The binder covered a largely hydrophobic stretch of β-sheet, edged by polar side chains and loops, on a nuclear transport factor 2 family protein from Actinomycetes. Every structure and binding outcome described here came from computation, not from experiment.

Target sequence: MTTTEIQNTERVTKIFEAFGRGDVAYILDQLADDARFVSHLDPVVPWAGEFSGKDNVARFFQALGGSVDVTDHPVNAVVAQDDTVVAMGDVSFSVRETGKIGSSSWVYIFKLANGQVHSYDQFNDPGLAEAFR

Starting binder sequence: MSKEGELFKLFKEVVNELVEKQKDGKEFLKEAVDAYMDYGITEEEKDIEEAIKKLKKIKKKLKK

The starting design, a 64-residue minibinder, met the sheet with two helices. On helix 1, F8 lay against target residues S105, W106, V107, F123, N124 and D125, while F11, K12, V15 and N16 together covered the target's V86, M88, S105, V107 and I109. Helix 2 ran from a salt bridge with target E5 and backbone hydrogen bonds with target Q81 across to target I109 and F123, and binder I41, in a loop, also reached F123. Each candidate was made from the best design so far, termed the incumbent, and compared with it. All mutations refer to the binder.

K12F/E27Y gave a predicted loss. On helix 1, phenylalanine kept the lysine's contacts with target M88, S105 and V107 but could not reproduce its hydrogen bond to S105. On helix 2, the backbone hydrogen bond from position 27 to target Q81 gave way to a glancing contact. Losing polar anchors may have been the cost, although the two mutations were not tested separately.

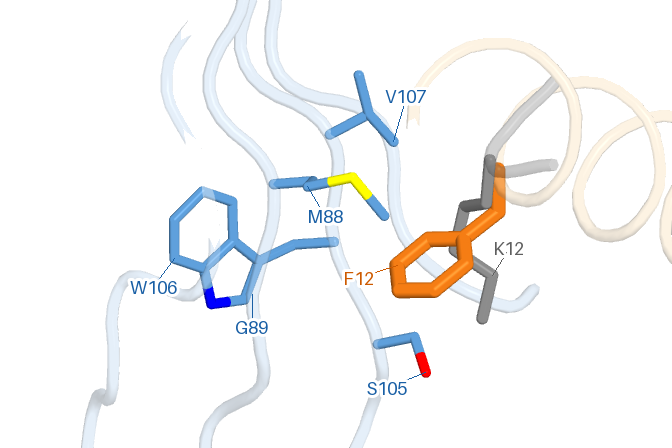
K12F beside target M88, S105 and V107, with the old side chain in gray, the new one in orange and target residues in blue. Dashes in these pictures mark polar contacts in a single prediction; the text follows the consensus of the predictions, so the two can differ.

I41L left predicted binding about the same, and the starting design was retained. The isoleucine in this loop had rested on target F123, whereas leucine made no lasting contact with the target. That particular hydrophobic contact therefore seemed to contribute little.

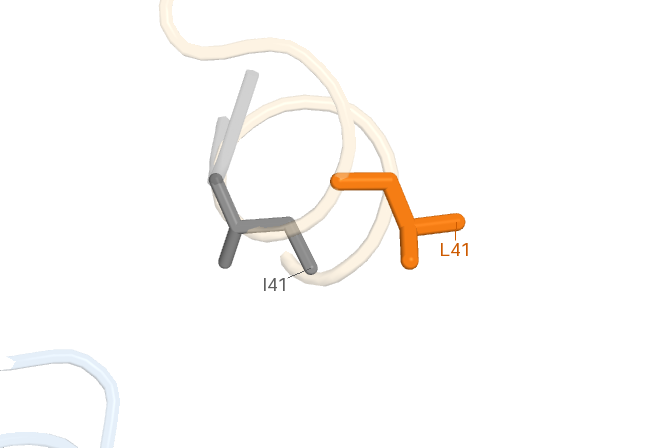
I41L, with the old binder laid onto the new pose and no target residue near enough to be drawn.

A predicted loss followed from Y36W, on helix 2. Tryptophan lay against target F123 as tyrosine had, but helix 1 loosened: F8 and K12 no longer packed against target S105, and F11 left target I109. The larger ring may have shifted the way the whole binder sat on the sheet.

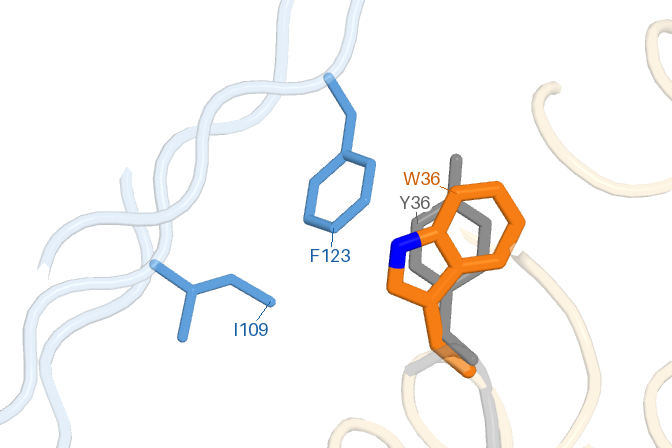
Y36W next to target I109 and F123.

The candidate F8I/N16G produced a large predicted loss. Isoleucine still reached target V107, F123, N124 and D125 but not S105 or W106, and glycine only grazed target M88, on which N16 had rested. Elsewhere, binder F11 moved from target I109 to V86, binder K12 gained a hydrogen bond to the backbone of target G89, and binder L29 lost both its contact with target A80 and its backbone hydrogen bond to Q81. Poorer filling of the F8 site and the tendency of glycine to destabilize helices were both plausible causes.

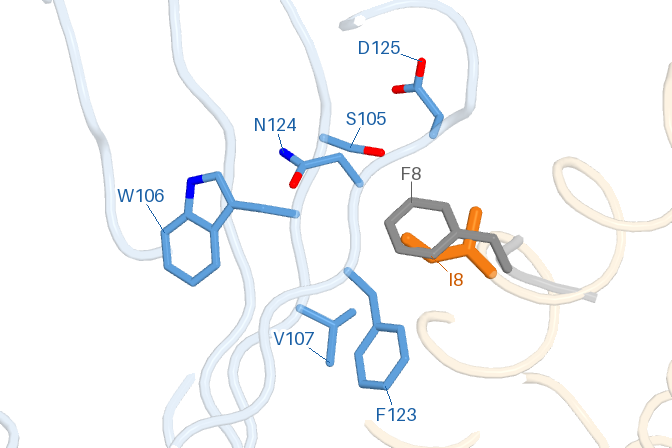
F8I among target S105, W106, V107, F123, N124 and D125.

V33L resulted in a predicted loss. The longer side chain, on helix 2, kept target I109 and added V86, yet binder F11 came away from I109 and binder L29 gave up target A80 and the backbone hydrogen bond to Q81. Leucine probably crowded a close-fitting spot, gaining a contact at the expense of its neighbors.

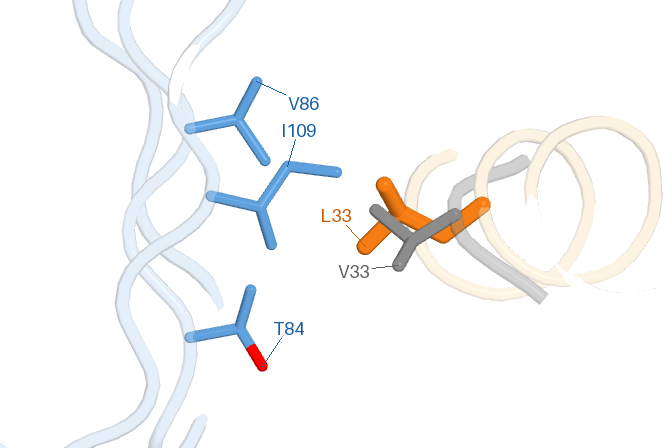
V33L facing target T84, V86 and I109.

With N16R, the prediction was essentially unchanged, and the mutation was not kept. Arginine only brushed target M88, where asparagine had made firmer contact. Nearby on helix 1, K12 gained a salt bridge with target D125 and stopped packing against S105. These changes may have offset one another, or each may have mattered little.

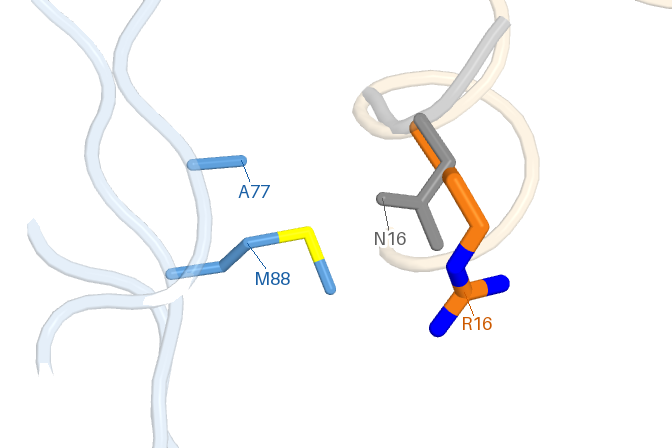
N16R near target A77 and M88.

F8K brought a large predicted loss. The candidate could not be placed reliably on the target, so no new contacts could be assigned. Phenylalanine had spanned the target segments S105 to V107 and F123 to D125, and a flexible, charged lysine was presumably a poor substitute for its flat, nonpolar ring, even with the acidic D125 close by.

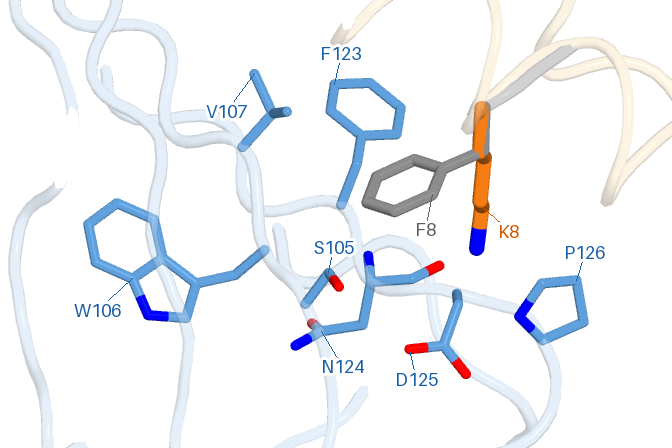
F8K, with the variant laid onto the earlier design's pose, beside target S105 to V107 and F123 to P126.

M37I was neutral in the prediction and was set aside. Isoleucine met the same target residues from helix 2 as methionine had, namely I109, D121 and F123, and binder F11 picked up target V86. The site appeared to accept a branched hydrophobic side chain in place of a linear one.

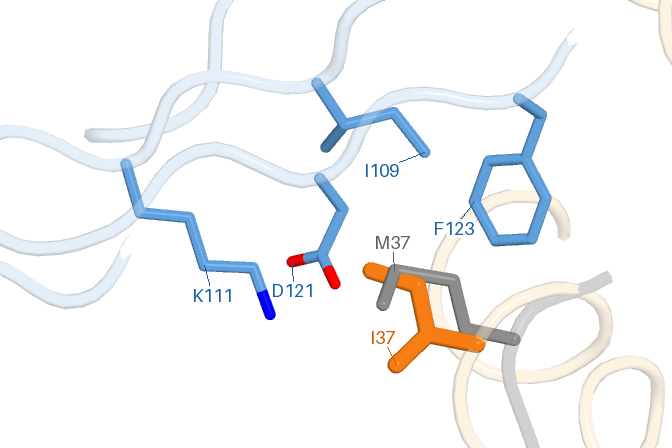
M37I with target I109, K111, D121 and F123.

For F11Y, the outcome was a large predicted loss. Phenylalanine on helix 1 had touched both target V107 and I109, while tyrosine kept only V107. The residues differ by a single hydroxyl, so a likely explanation was the cost of placing that polar group among aliphatic side chains, which offer no hydrogen bond to replace those it makes with water.

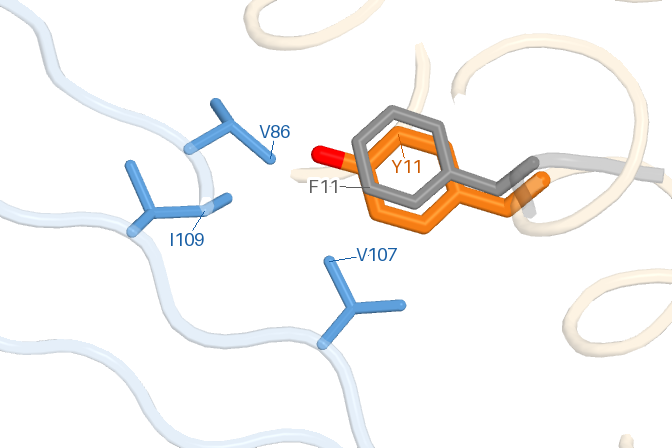
F11Y over target V86, V107 and I109.

L18M yielded a predicted gain and became the incumbent. Leucine on helix 1 had only skimmed target V79, and methionine made no persistent target contact, so direct contacts did not explain the result. Elsewhere, binder F11 gained target V86 and binder K30 settled against target Q81 and D82, while binder N16 drew back from target M88. The more flexible methionine may have let the helices seat themselves differently.

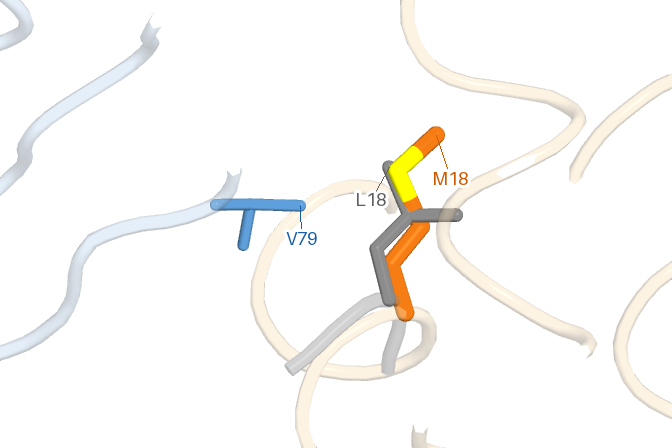
L18M near target V79.

Introduced into the L18M incumbent, F8P led to a large predicted loss. As with lysine at this position, no dependable binding arrangement emerged. Proline removed the aromatic ring that had lain between target W106, F123 and their neighbors, and it may also have distorted helix 1, since it lacks the backbone amide hydrogen that helices use.

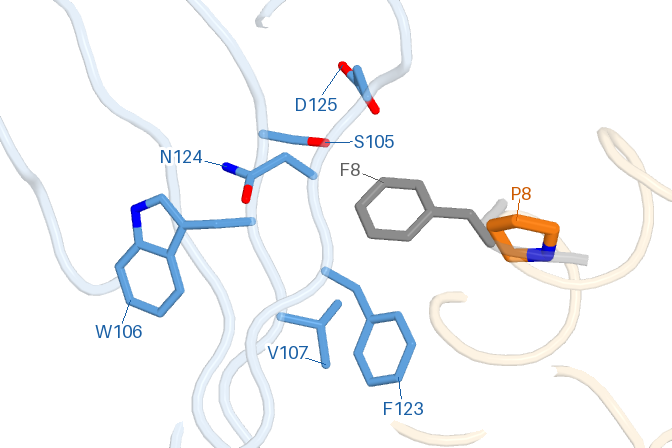
F8P with target S105, W106, V107, F123, N124 and D125.

A predicted gain came with I41T, which was carried forward alongside L18M. In the incumbent, I41 no longer held a stable contact with the target, whereas threonine rested against both target H40 and F123. A smaller, partly polar side chain may have suited this edge of the site better than isoleucine or leucine, though no hydrogen bond to the target was seen.

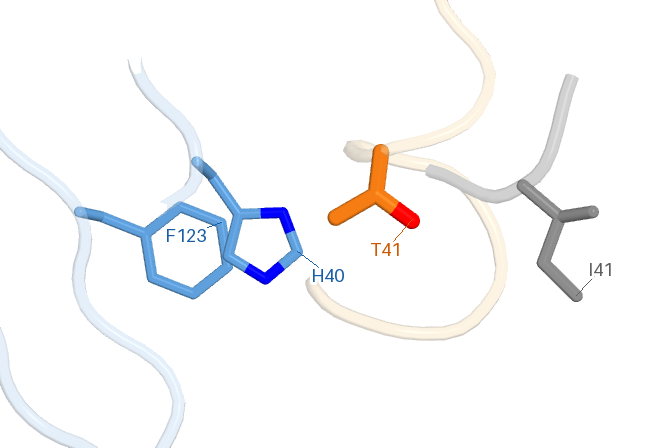
I41T beside target H40 and F123, with the old binder laid onto the new pose.

K26R made no appreciable difference to predicted binding, and the incumbent stood. Arginine on helix 2 preserved the salt bridge with target E5, reached target M1 and formed a hydrogen bond to the backbone of target A80. Such additions may be worth little at the rim of an interface, where water competes for polar groups.

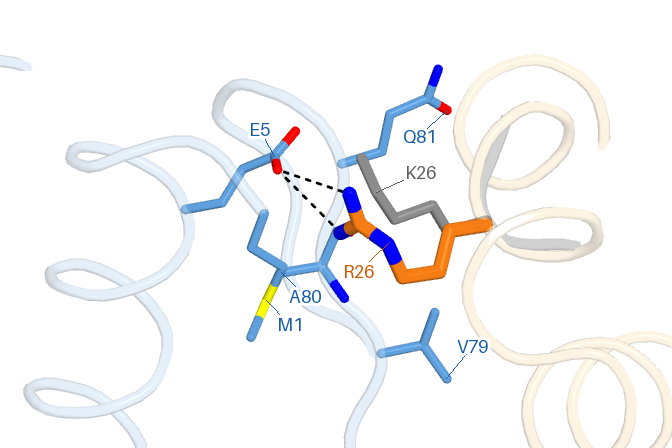
K26R with target M1, E5, V79, A80 and Q81.

K26A gave neither a predicted gain nor a predicted loss and was not adopted. Alanine gave up the salt bridge with target E5 and made only faint contact with V79, A80 and Q81, while binder L29 gained target T84. Together with the arginine result, this suggested that the salt bridge was dispensable.

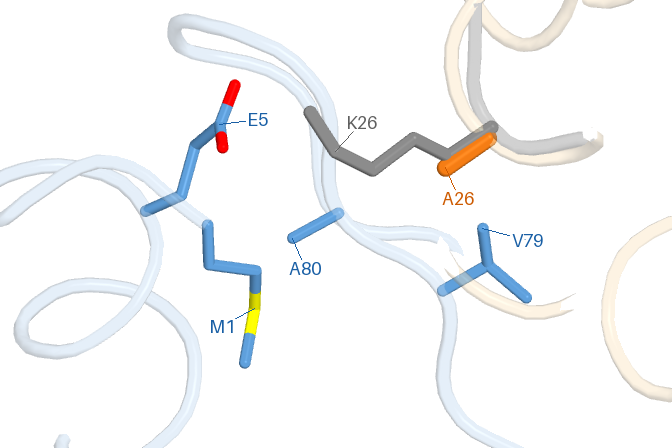
K26A near target M1, E5, V79 and A80.

The pair M37L/E50K produced a predicted gain, and both mutations joined the incumbent. Leucine on helix 2 contacted target I109, D121 and F123, just as methionine had, and position 50 on helix 3 had no sustained target contact before or after. The contacts thus offered no explanation. Leucine may have fitted better than methionine or isoleucine, or the charge reversal may have favored an acidic target, but neither mutation was tested alone.

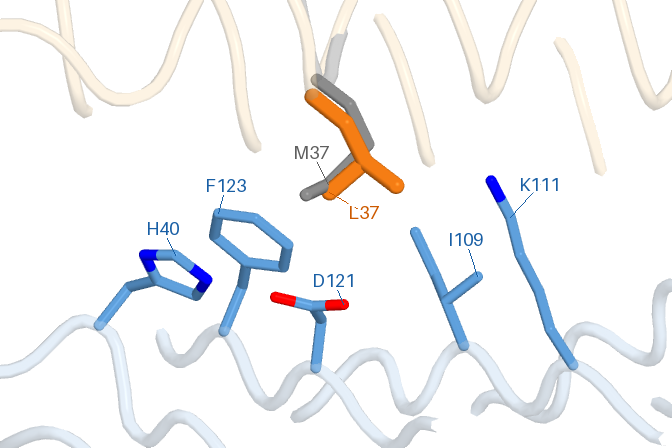
M37L among target H40, I109, K111, D121 and F123.

Predicted binding held level with N16Q, so asparagine stayed. Both amides made only marginal contact with target A77 and M88, although binder F11 regained target I109 in this candidate. As with arginine earlier, a longer polar side chain seemed to find nothing useful to grip.

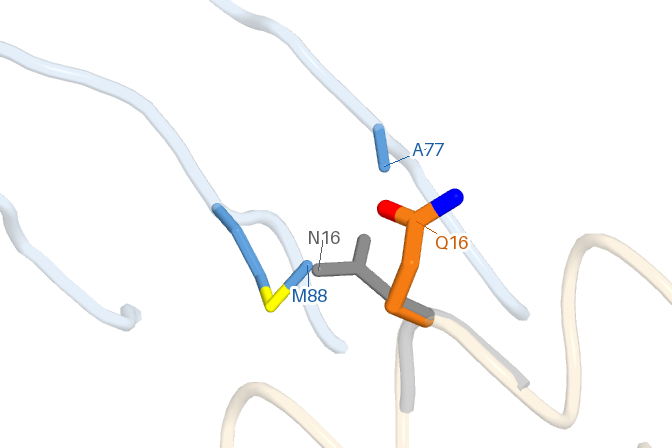
N16Q beside target A77 and M88.

V19A came out about even with the incumbent in the prediction and did not replace it. Valine and alanine alike sat at the fringe of target A77 and V79. Along helix 1, V15 gained target V79 and N16 returned to target M88, while V33 on helix 2 lost a contact it had by then formed with target T84. Small adjustments apparently absorbed the reduction in size.

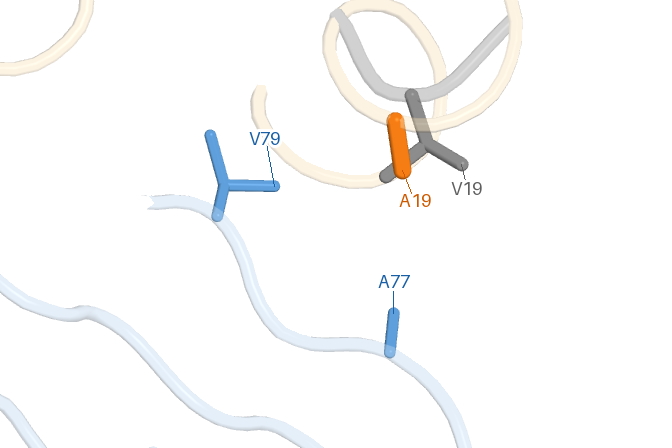
V19A near target A77 and V79.

E27N had no clear predicted effect and was not retained. Asparagine kept the backbone hydrogen bond to target Q81, consistent with an interaction that did not need the glutamate's charge. The bond had disappeared in K12F/E27Y, however, so it could not be assumed to survive every substitution.

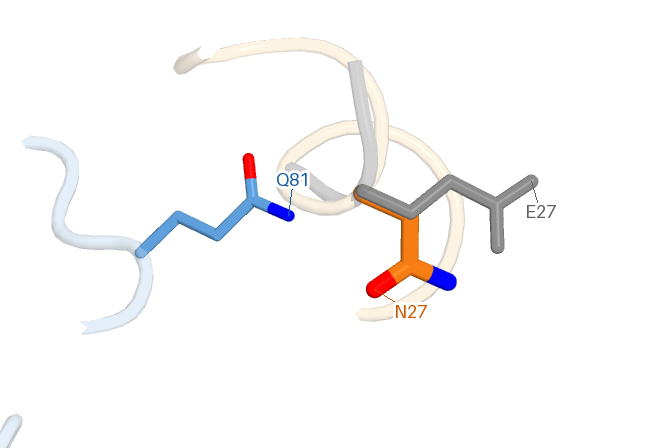
E27N next to target Q81.

The best design overall carried L18M/M37L/I41T/E50K. It showed a large predicted gain over the starting design, and its interface was modelled with confidence.

Final binder sequence: MSKEGELFKLFKEVVNEMVEKQKDGKEFLKEAVDAYLDYGTTEEEKDIEKAIKKLKKIKKKLKK

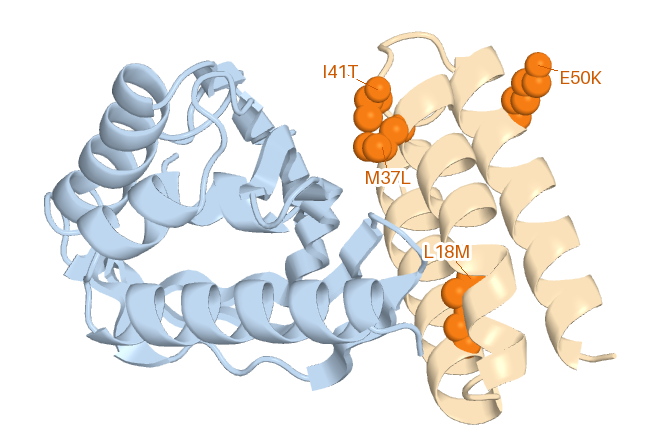
The whole final complex, with the target in pale blue, the binder in pale orange and side chains that differ from the start as orange spheres.

Taken together, the predictions favored a binder that laid nonpolar aromatic rings from helix 1 on the target's sheet: F8 across S105 to V107 and F123 to D125, and F11 on V86 and V107. Lysine or proline at position 8 and tyrosine at position 11 each caused a large predicted loss, as did F8I combined with N16G. Beside these rings, the best design kept V15 on target V86 and M88, and K12 hydrogen-bonded to target S105.

On helix 2, the predictions favored fit over bulk: valine over leucine at position 33, tyrosine over tryptophan at 36, and a medium-sized hydrophobic residue at 37 against target I109, D121 and F123, with leucine preferred in the company of E50K. Binder L29 and the backbone hydrogen bonds from positions 27, 29 and 30 to target Q81 held the other end of this helix in the model. At the margins, methionine was favored at 18 and threonine at 41, whereas the single mutations tried at 16, 19, 26 and 27 changed little. The predictions argued against replacing either phenylalanine, enlarging the closely fitted residues at 33 and 36, or exchanging K12 and E27 together for aromatic residues.